# Lab notebook: an antibody Fv on a bacterial XdhC-CoxI domain protein

## The starting design and how it sits

The target is an XdhC-CoxI domain-containing protein from bacteria, and the sequence shown may be one domain of it. The binder is an antibody Fv, a heavy-chain and a light-chain variable domain. Residues are numbered sequentially along each chain.

Target sequence: MTDLALARRLLQLRRDGLRVCLATVVEAAGSTPRDVGAKMLLCGDGATFGTIGGGCGEAVVRSAALRMLASGQGPGLVAVDLTQGPGERDGDVCGGRMRIFVDPG

Starting binder sequence: VH: QVQLVQSGAEVKKPGASVKVSCKASGYTFLEEFAHWVRQAPGQGLEWMGEIFPGYNVKNYNEKFNTRVTMTRDTSTSTVYMELSSLRSEDTAVYYCVLDDLDHGRFGFAYWGQGTTVTVSS VL: DIQLTQSPSFLSASVGDRVTITCSASTSINVIEWYQQKPGKAPKLLIYTADKLQSGVPSRFSGSGSGTEFTLTISSLQPEDFATYYCHQAGLQPQTFGQGTKLEIK

Folding the sequences together gives this model.
């Protein structure tokens, strides 16, 4: 999904009165599934658009986004250290580290 | 059917440590936070912290930060909470809990049966 | 730390009554959860996202509020509703619970 398509989706969701966060990879080191600039929208109902690499890394970021939506706090940085997990599925090894900027808007 | 089965009751002396286990089933263990909540006799509920088993991600309530350690064993789908330097006020029921996993929202929908820890001299 | 203060701490009511319990937050938050606990049992989730009814919870329970004031309402009290009720917030860490409201039969 392109950055323009994500931006249009974000604006549509906010016009519809839905709570949504934008997550952006702002730092990536080592073997990561996506590069800096990758984006994902996270809605308060659990729906997502775009991706920052899938798997357990997105689950951690989703939890942080939901916390911001619940509290009204944010934006903030979320660190994901993929090197400490049990390994990645789907034939790829996610062994890197990322920092994700999560913005509840 | 999510199930959380905790280890049995413990009696400890002040200054000792206790380690409570929680064996989980019926969900994707590596992809959800597990939490520990305690309740002293006649008292309210107190959040102790959380662990994400898929990565080494842990967030502790600062009230317990120097005394609590949360760990996991991914091969047995088990999380642990260890509380050290026990005091009489640590006498409580300790619960492992999960949020509502399928809906991407907060709300402790799944509770273990509780583990009673009694600290007495 | 965000403090949640419930009112009242203790309530005596009759079957059929409408009961309202409030939860006041020390700082503004968007949503909270409500739980019911009976003696010797783990808490049960009733309300999530301030006003959404958990699956399997009777429709006489409802939640409302935002900011610093939230309420739980039981529209027509039943014998099985006598319990202790807790509010909870997960948006700010440490997560916190209200001190509880014990609802007893009059």
């Amino acid at each position: 999904m392109t950055d323009l398509a994500l931006a249009r989706r974000l604006l549509q969701l906010r016009r519809d009165g839905l709570r949504v966060c934008l997550a952006t990879v702002v730092e990536a080191a080592g073997s990561t599934p996506r590069d800096v600039g990758a984006k994902m929208l996270l809605c308060g109902d659990g729906a997502t658009f775009g991706t920052i690499g899938g798997g357990c890394g997105e689950a951690v970021v989703r939890s942080a986004a939901l916390r911001m939506l619940a509290s009204g706090q944010g934006p903030g940085l979320v660190a994901v250290d993929l090197t400490q997990g049990p390994g990645e599925r789907d034939g790829d090894v996610c062994g890197g580290r990322m920092r994700i900027f999560v913005d509840p808007g | 059917q999510v199930q959380l089965v905790q280890s049995g009751a413990e009696v400890k002396k002040p200054g000792a440590s206790v380690k409570v286990s929680c064996k989980a089933s019926g969900y994707t263990f590596l992809e959800e936070f597990a939490h520990w909540v305690r309740q002293a006799p006649g008292q309210g509920l107190e959040w102790m912290g959380e662990i994400f088993p898929g990565y080494n991600v842990k967030n502790y309530n600062e009230k317990f930060n120097t005394r609590v350690t949360m760990t996991r064993d991914t091969s047995t789908s088990t999380v642990y909470m260890e509380l050290s330097s026990l005091r009489s006020e640590d006498t409580a029921v300790y619960y492992c809990v999960l949020d509502d996993l399928d809906h991407g929202r907060f709300g402790f929908a799944y509770w273990g049966q509780g583990t009673t820890v009694t600290v007495s001299s | 730390d965000i403090q949640l203060t419930q009112s009242p701490s203790f309530l005596s009511a009759s079957v059929g009554d409408r009961v309202t319990i409030t939860c006041s937050a020390s700082t503004s938050i968007n949503v909270i959860e409500w739980y019911q606990q009976k003696p010797g049992k783990a808490p049960k989730l009733l309300i999530y996202t301030a006003d959404k009814l958990q699956s399997g919870v009777p429709s006489r329970f409802s939640g409302s509020g935002s900011g610093t004031e939230f309420t739980l309402t039981i529209s027509s009290l039943q014998p099985e509703d006598f319990a202790t009720y807790y509010c909870h917030q997960a948006g700010l860490q440490p997560q916190t619970f209200g001190q509880g409201t014990k609802l007893e039969i009059k």

Structures and outcomes here are computed, not measured: each effect comes from setting a structure prediction model's interface scores for one sequence beside those for another.

In the starting model, the binder covers a target helix running roughly from Ala59 to Ser71, plus nearby loops. Heavy-chain Phe33 rests on target Ser63, Phe52 covers Cys56, Ala59 and Val60, and Tyr55 reaches Cys56, Leu82 and Gly85. Heavy-chain Glu50 forms a salt bridge with target Arg67, while Phe106 lies over Leu66, Arg67 and Ala70. On the light-chain side, Asn30 and Val31 hydrogen-bond along the backbone at target Leu69 and Ala70, and Leu92 sits against Ser71 and Gln73.

## Heavy-chain CDR-H2 and the facing loops

The first variant carries heavy-chain p.Glu50Leu. Binding of the binder after this substitution is predicted to be far worse than that of the parent sequence, which is kept. Glu50 sits in CDR-H2 and pairs its negative charge with target Arg67. Leucine cannot form that salt bridge, which probably leaves the arginine's charge unanswered. The model does not place this variant with confidence, so its new contacts cannot be read.

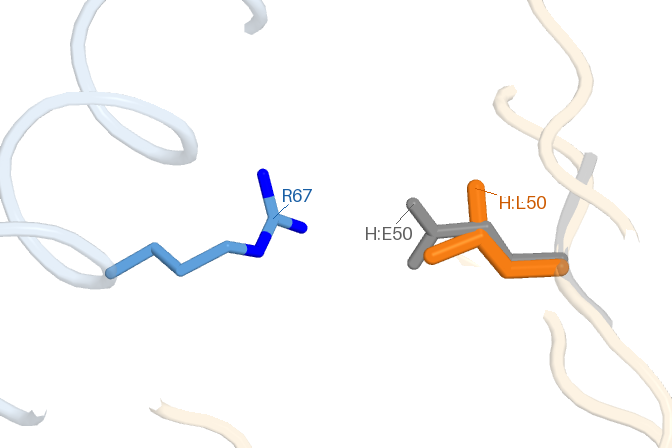
Heavy-chain p.Glu50Leu near target Arg67, with the old side chain gray, the new one orange and the target blue; the variant is laid onto the earlier design's pose. These views use one predicted model apiece and draw its polar contacts as dashes; the text counts only contacts that most of the models share.

The next variant combines heavy-chain p.Phe33Asn + p.Tyr55Asn + p.Asn56Gly with light-chain p.Leu92Ile. The model suggests that this set leaves affinity for the target much lower than before, and the parent sequence stands. In the parent, Phe33 covers target Ser63, Tyr55 spans Cys56, Leu82 and Gly85, Asn56 only grazes Gln84, and light-chain Leu92 lies on Ser71 and Gln73. Two aromatic rings give way to small polar side chains, a loss of nonpolar surface that may explain much of the drop. The four changes are not separated, and the variant has no reliable pose.

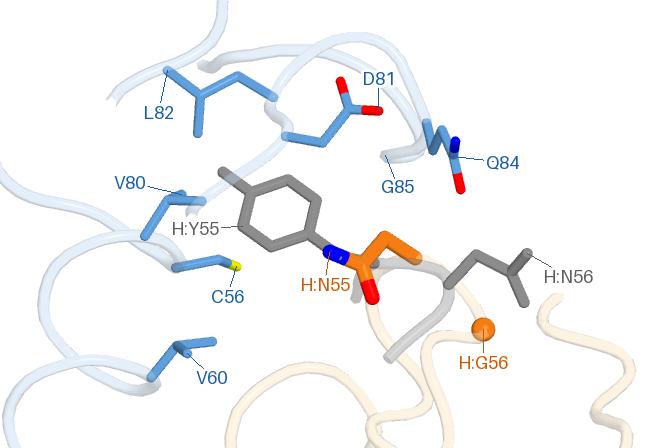
Heavy-chain p.Tyr55Asn and p.Asn56Gly near target Cys56, Val60, Leu82, Gln84 and Gly85, with the variant laid onto the earlier design's pose.

Light-chain p.Gly91Asp comes next, alone. Annotation for the binder: this substitution is predicted to make it bind the target far worse, so the parent sequence is unchanged. Gly91, in CDR-L3, lightly touches target Arg67, Ala70 and Ser71. An acid near an arginine might look attractive on charge alone, so the likelier problem is room: glycine has no side chain to fit in, and aspartate does. The variant's own pose is too uncertain to confirm this.

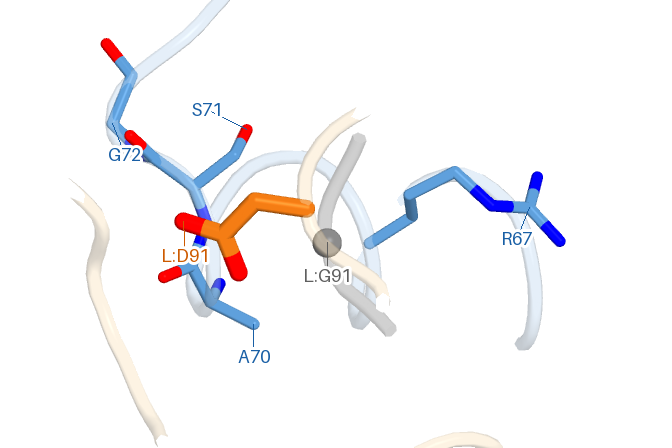
Light-chain p.Gly91Asp near target Arg67, Ala70, Ser71 and Gly72, with the variant laid onto the earlier design's pose.

It is heavy-chain p.Gly54Asn that is evaluated next, and the resulting binder is predicted to be about as tight a binder of the target as the parent sequence, which is retained. Gly54 makes only slight contact with target Gln84, Gly85 and Pro86. Asn54 settles more firmly against Pro86, but Phe52 gives up its contact with Cys56. The small gain and small loss plausibly cancel.

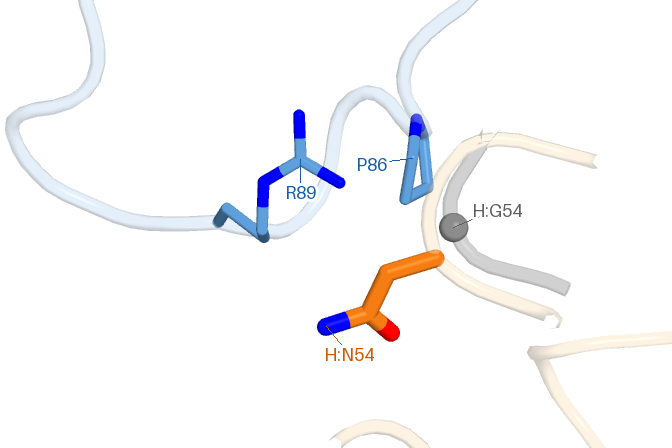
Heavy-chain p.Gly54Asn near target Pro86 and Arg89.

## Heavy-chain CDR-H3 over the helix

This variant joins heavy-chain p.Glu32Asp + p.Phe106Tyr to light-chain p.Ala90Leu. What the set does, basically, is boost predicted binding, and it becomes the new parent sequence. At position 106, in CDR-H3, the ring still covers target Leu66 and Ala70, and the tyrosine adds a hydrogen bond to the backbone of Leu66. Asp32 now grazes Ser63, where Glu32 had no steady contact, and Leu90 touches Arg67 as lightly as Ala90 did. Elsewhere, heavy-chain Phe33 reaches Arg67 and Tyr55 bonds to the backbone of Gly57, while Phe52 loses Cys56 and light-chain Gln93 loses Arg67. The added hydroxyl at position 106 is a plausible contributor, but nothing isolates it from the other two changes.

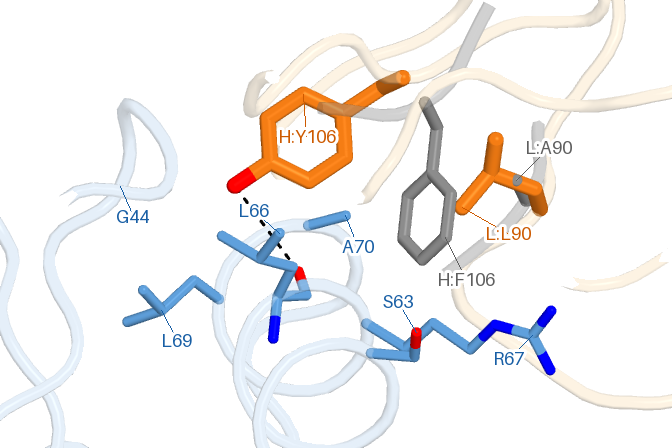
Heavy-chain p.Phe106Tyr and light-chain p.Ala90Leu near target Ser63, Leu66, Arg67, Leu69 and Ala70.

Heavy-chain p.Leu101Ala is tried alone. Binding of the binder after this substitution is predicted to be far worse than that of the parent sequence, which stays. Leu101, also in CDR-H3, rests on target Ser63, Leu66 and Arg67. Alanine is nonpolar too but much smaller, so it probably leaves part of that surface uncovered. No dependable pose is available for the variant.

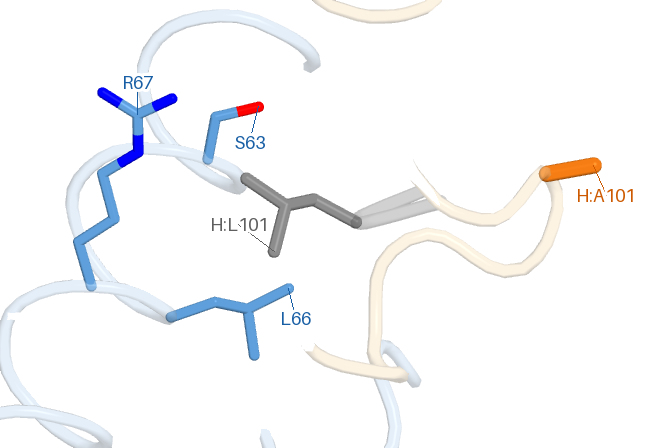
Heavy-chain p.Leu101Ala near target Ser63, Leu66 and Arg67, with the variant laid onto the earlier design's pose.

The following variant carries heavy-chain p.Asp99Ile with light-chain p.Ser28Gly + p.Gly91Thr. The model suggests that the set leaves affinity for the target far lower than before, and it is not carried forward. Asp99 forms a salt bridge with target Arg67, Ser28 grazes Ser71, and Gly91 lies close to Arg67, Ala70 and Ser71. Isoleucine removes a negative charge facing Arg67, a likely cost. Threonine also puts a side chain at position 91, and the shares cannot be divided. The model gives no trustworthy arrangement for the result.

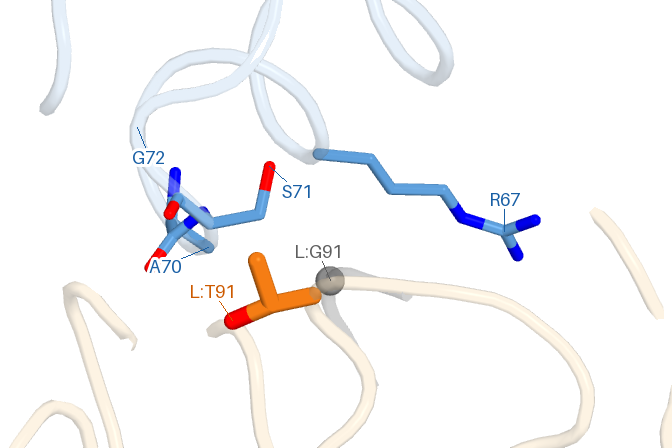
Light-chain p.Gly91Thr near target Arg67, Ala70, Ser71 and Gly72, with the variant laid onto the earlier design's pose.

## Heavy-chain position 55

Here a single substitution, heavy-chain p.Tyr55Ile, is made. Annotation for the binder: it is predicted to make it bind the target better, and the variant becomes the parent sequence. Tyr55 touches target Gly57, Val60, Val80, Leu82, Gly85 and Pro86 and bonds to the backbone of Gly57; Ile55 keeps only Val60. Asn56 also loses its hydrogen bond to Gln84. In return, heavy-chain Glu31 and Asp102 reach Ala59, and light-chain Ile29 meets Ser71. These contacts do not clearly explain the improvement.

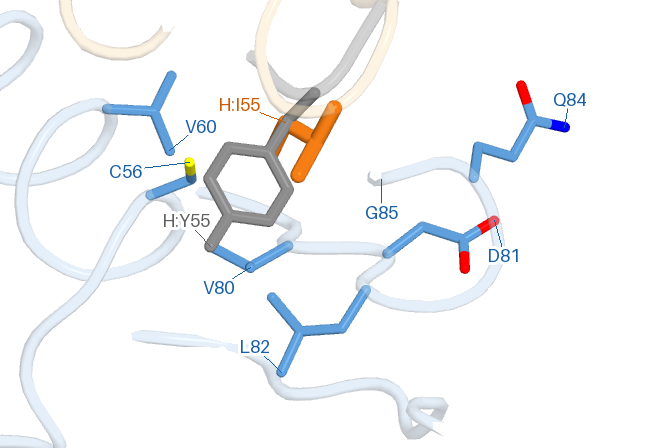
Heavy-chain p.Tyr55Ile near target Cys56, Val60, Val80, Leu82, Gln84 and Gly85.

It is heavy-chain p.Phe33Tyr + p.Ile55Tyr with light-chain p.Leu92Ala that is evaluated next, and the resulting binder is predicted to be a tighter binder of the target than the parent sequence, whose place it takes. Tyr55 regains its broad contact and its bond to the backbone of target Gly57. Asn56 recovers its hydrogen bond to Gln84, and Val57 meets Val60. Tyr33 keeps Ser63 and Arg67 but not Val60, Ala92 merely brushes Ser71 and Gln73, and Glu31 leaves Ala59. The restored aromatic surface may help, although isoleucine also did well here, so the gain cannot be pinned on position 55.

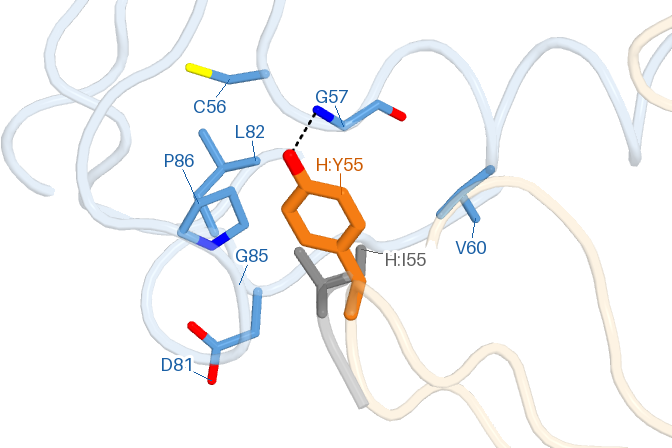
Heavy-chain p.Ile55Tyr near target Cys56, Gly57, Val60, Leu82, Gly85 and Pro86.

## Light-chain CDR-L1 and the contacts around it

Light-chain p.Val31Asn is a single substitution in CDR-L1. What it does, basically, is reduce predicted binding, and the parent sequence is kept. Val31 sits against target Ala70 and shares a backbone hydrogen bond with it; Asn31 instead uses its side chain to bond to the Ala70 backbone. Neighboring Asn30 loses its bonds to Leu69 and Ala70, and heavy-chain Tyr106 loses its bond to Leu66. New contacts from Glu31 and Phe52 to Ser63, and from Asn30 to Gly72, seem not to compensate. The disturbance of Asn30 is a likely part of the cost.

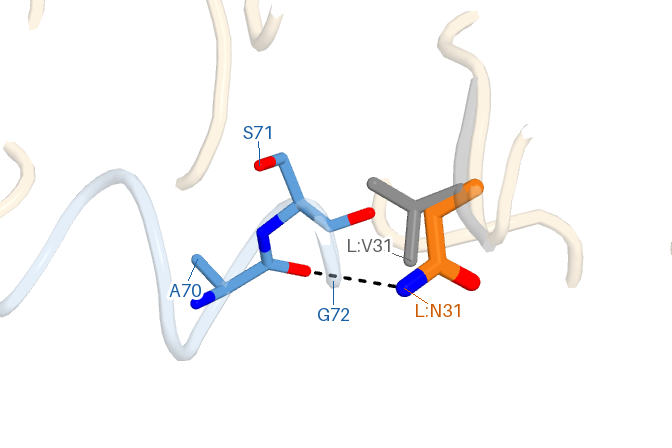
Light-chain p.Val31Asn near target Ala70, Ser71 and Gly72, with the old binder laid onto the new pose.

The next variant combines heavy-chain p.Asp32Trp + p.Tyr106Leu with light-chain p.Gly91Asp + p.Ala92Gln. Binding of the binder after these substitutions is predicted to be far worse than that of the parent sequence, which remains. Trp32 finds no lasting contact with the target. Leu106 touches Ala70 and Ser71 but loses Leu66, including the hydrogen bond to its backbone. Asp91 and Gln92 make only slight contacts, and Asn30 shifts its bonding from Leu69 and Ala70 to Ser71. Leucine cannot replace tyrosine's polar group, a probable cost among several that are not separated.

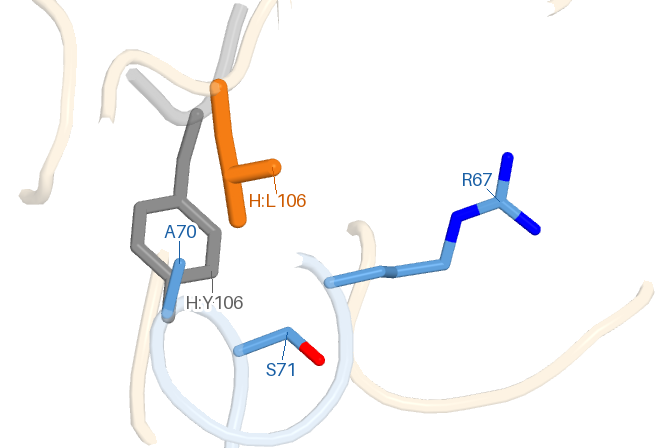
Heavy-chain p.Tyr106Leu near target Arg67, Ala70 and Ser71, with the old binder laid onto the new pose.

Three heavy-chain substitutions follow: p.Asn56Gly + p.Val57Ala + p.His103Asn. The model suggests that they leave affinity for the target far lower than before, and the parent sequence is retained. Asn56 hydrogen-bonds to target Gln84, Val57 covers Val60, and His103 barely meets Asp45. Glycine has no side chain to reach Gln84, and alanine offers Val60 less nonpolar surface; both losses probably matter, in unknown proportion. The variant's placement is unreliable.

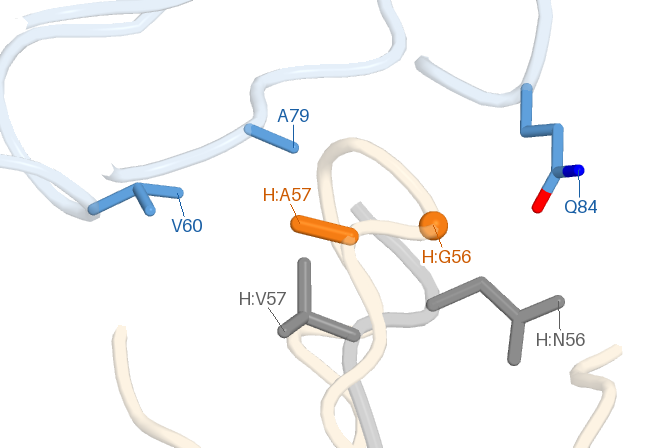
Heavy-chain p.Val57Ala and p.Asn56Gly near target Val60, Ala79 and Gln84.

The next variant changes only the light chain: p.Asn30Arg + p.Val31Asn + p.Pro94Thr + p.Gln95Ser. Annotation for the binder: the set is predicted to make it bind the target better, and it becomes the parent sequence. Arg30 spreads over target Arg19, Ala70, Ser71 and Gly72, bonding to the backbone of Leu69 and Ser71, while Asn31 bonds to that of Ala70. Thr94 and Ser95 contribute little directly. Leu90 now covers Arg67, and Gly91 and Ala92 offer it backbone hydrogen bonds. Against this, Tyr33 leaves Arg67, Leu101 leaves Ser63, and Tyr106 loses its bond to Leu66. Arginine's longer reach plausibly outweighs its like charge near Arg19, though the four changes are not separated.

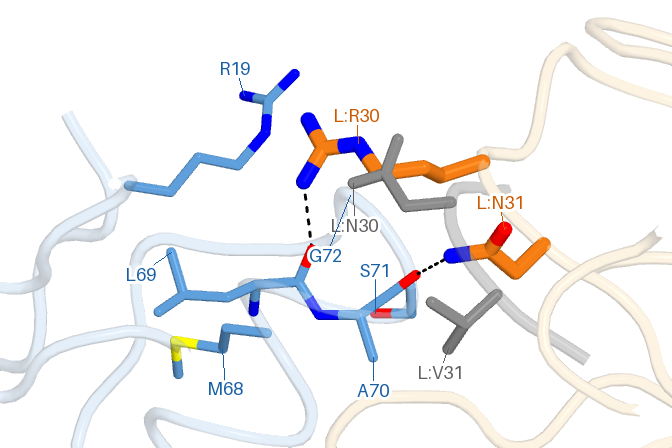
Light-chain p.Asn30Arg and p.Val31Asn near target Arg19, Leu69, Ala70, Ser71 and Gly72.

## Light-chain Gly91 and the arginines nearby

It is light-chain p.Gly91His that is evaluated here, alone, and the resulting binder is predicted to be a far looser binder of the target than the parent sequence, which stays. Gly91 gives a backbone hydrogen bond to target Arg67. Histidine's bulky ring probably does not fit where glycine does, though the model offers no dependable pose to show how.

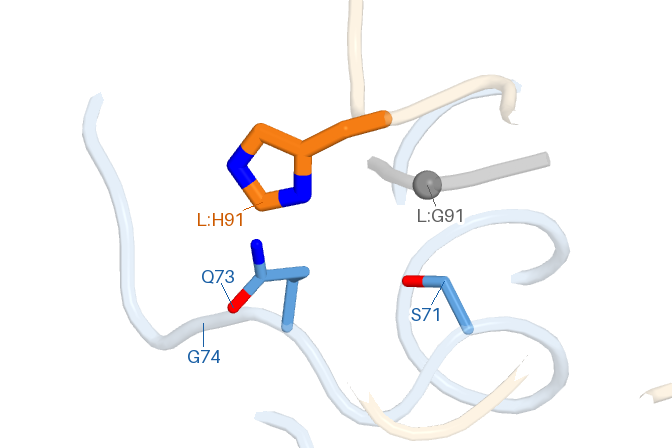
Light-chain p.Gly91His near target Ser71, Gln73 and Gly74.

This variant combines heavy-chain p.Asp102His + p.Tyr106His with light-chain p.Arg30Lys + p.Gly91Arg. What the set does, basically, is reduce predicted binding, so the parent sequence is kept. His102 replaces a salt bridge to target Arg62 with a hydrogen bond and surface contact, His106 only grazes Ala70, and Lys30 loses its hold on the Leu69 backbone. Arg91 keeps the backbone bond to Arg67 and adds contact with Gln73. The whole pose shifts, and Tyr55 trades Gly57 for Cys56 and Ala59. Losing a negative charge opposite Arg62 is a likely cost, but the contributions remain mixed.

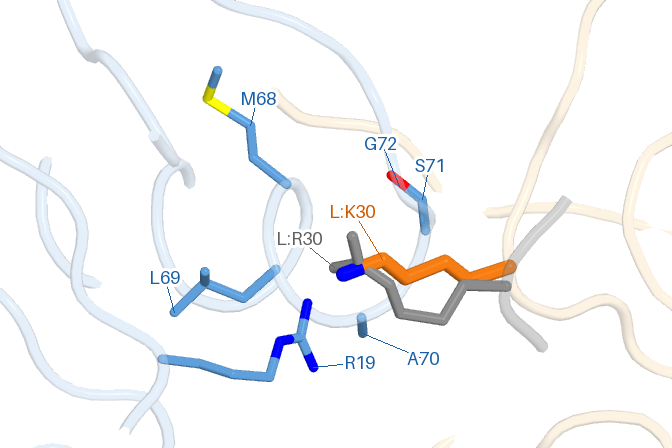
Light-chain p.Arg30Lys near target Arg19, Leu69, Ala70, Ser71 and Gly72.

## The final design and what this target wants

The best design is the parent sequence left standing, the one that gained Arg30 and Asn31 in the light chain. It is predicted to bind far better than the starting design, with a confidently modelled interface.

Final binder sequence: VH: QVQLVQSGAEVKKPGASVKVSCKASGYTFLEDYAHWVRQAPGQGLEWMGEIFPGYNVKNYNEKFNTRVTMTRDTSTSTVYMELSSLRSEDTAVYYCVLDDLDHGRYGFAYWGQGTTVTVSS VL: DIQLTQSPSFLSASVGDRVTITCSASTSIRNIEWYQQKPGKAPKLLIYTADKLQSGVPSRFSGSGSGTEFTLTISSLQPEDFATYYCHQLGAQTSTFGQGTKLEIK

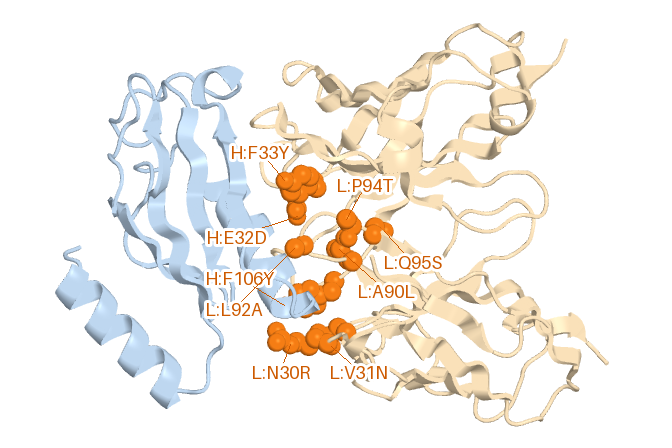
The whole final complex, with the target pale blue, the binder pale orange and the side chains that differ from the start shown as orange spheres.

The predictions favor a binder that answers the target's arginines with acids. Heavy-chain Glu50 and Asp99 face Arg67, Asp102 faces Arg62, and Glu31 pairs with Arg89 in the final model. Only the loss of Glu50 is tested alone, and it is very costly; the losses of Asp99 and Asp102 come in mixed variants that also do worse.

Over the helix, heavy-chain Leu101 needs its full nonpolar bulk. Position 106 appears to suit tyrosine, while leucine and histidine appear only in losing combinations. Position 33 carries an aromatic ring in every favored design. Position 55 accepts tyrosine or isoleucine, and asparagine there appears only in a losing group. Asn56 and Val57 look worth keeping for Gln84 and Val60, though they are lost together.

In the light chain, position 91 should stay glycine: aspartate and histidine each fail alone, and threonine and arginine appear only in losing sets. In CDR-L1, polar side chains that reach the target backbone from Leu69 to Ser71 are favored, but in context: Asn31 does worse beside Asn30 and sits in a better design beside Arg30. What to avoid, then, is removing acids that face arginines, trimming nonpolar side chains over the helix, and adding any side chain at position 91.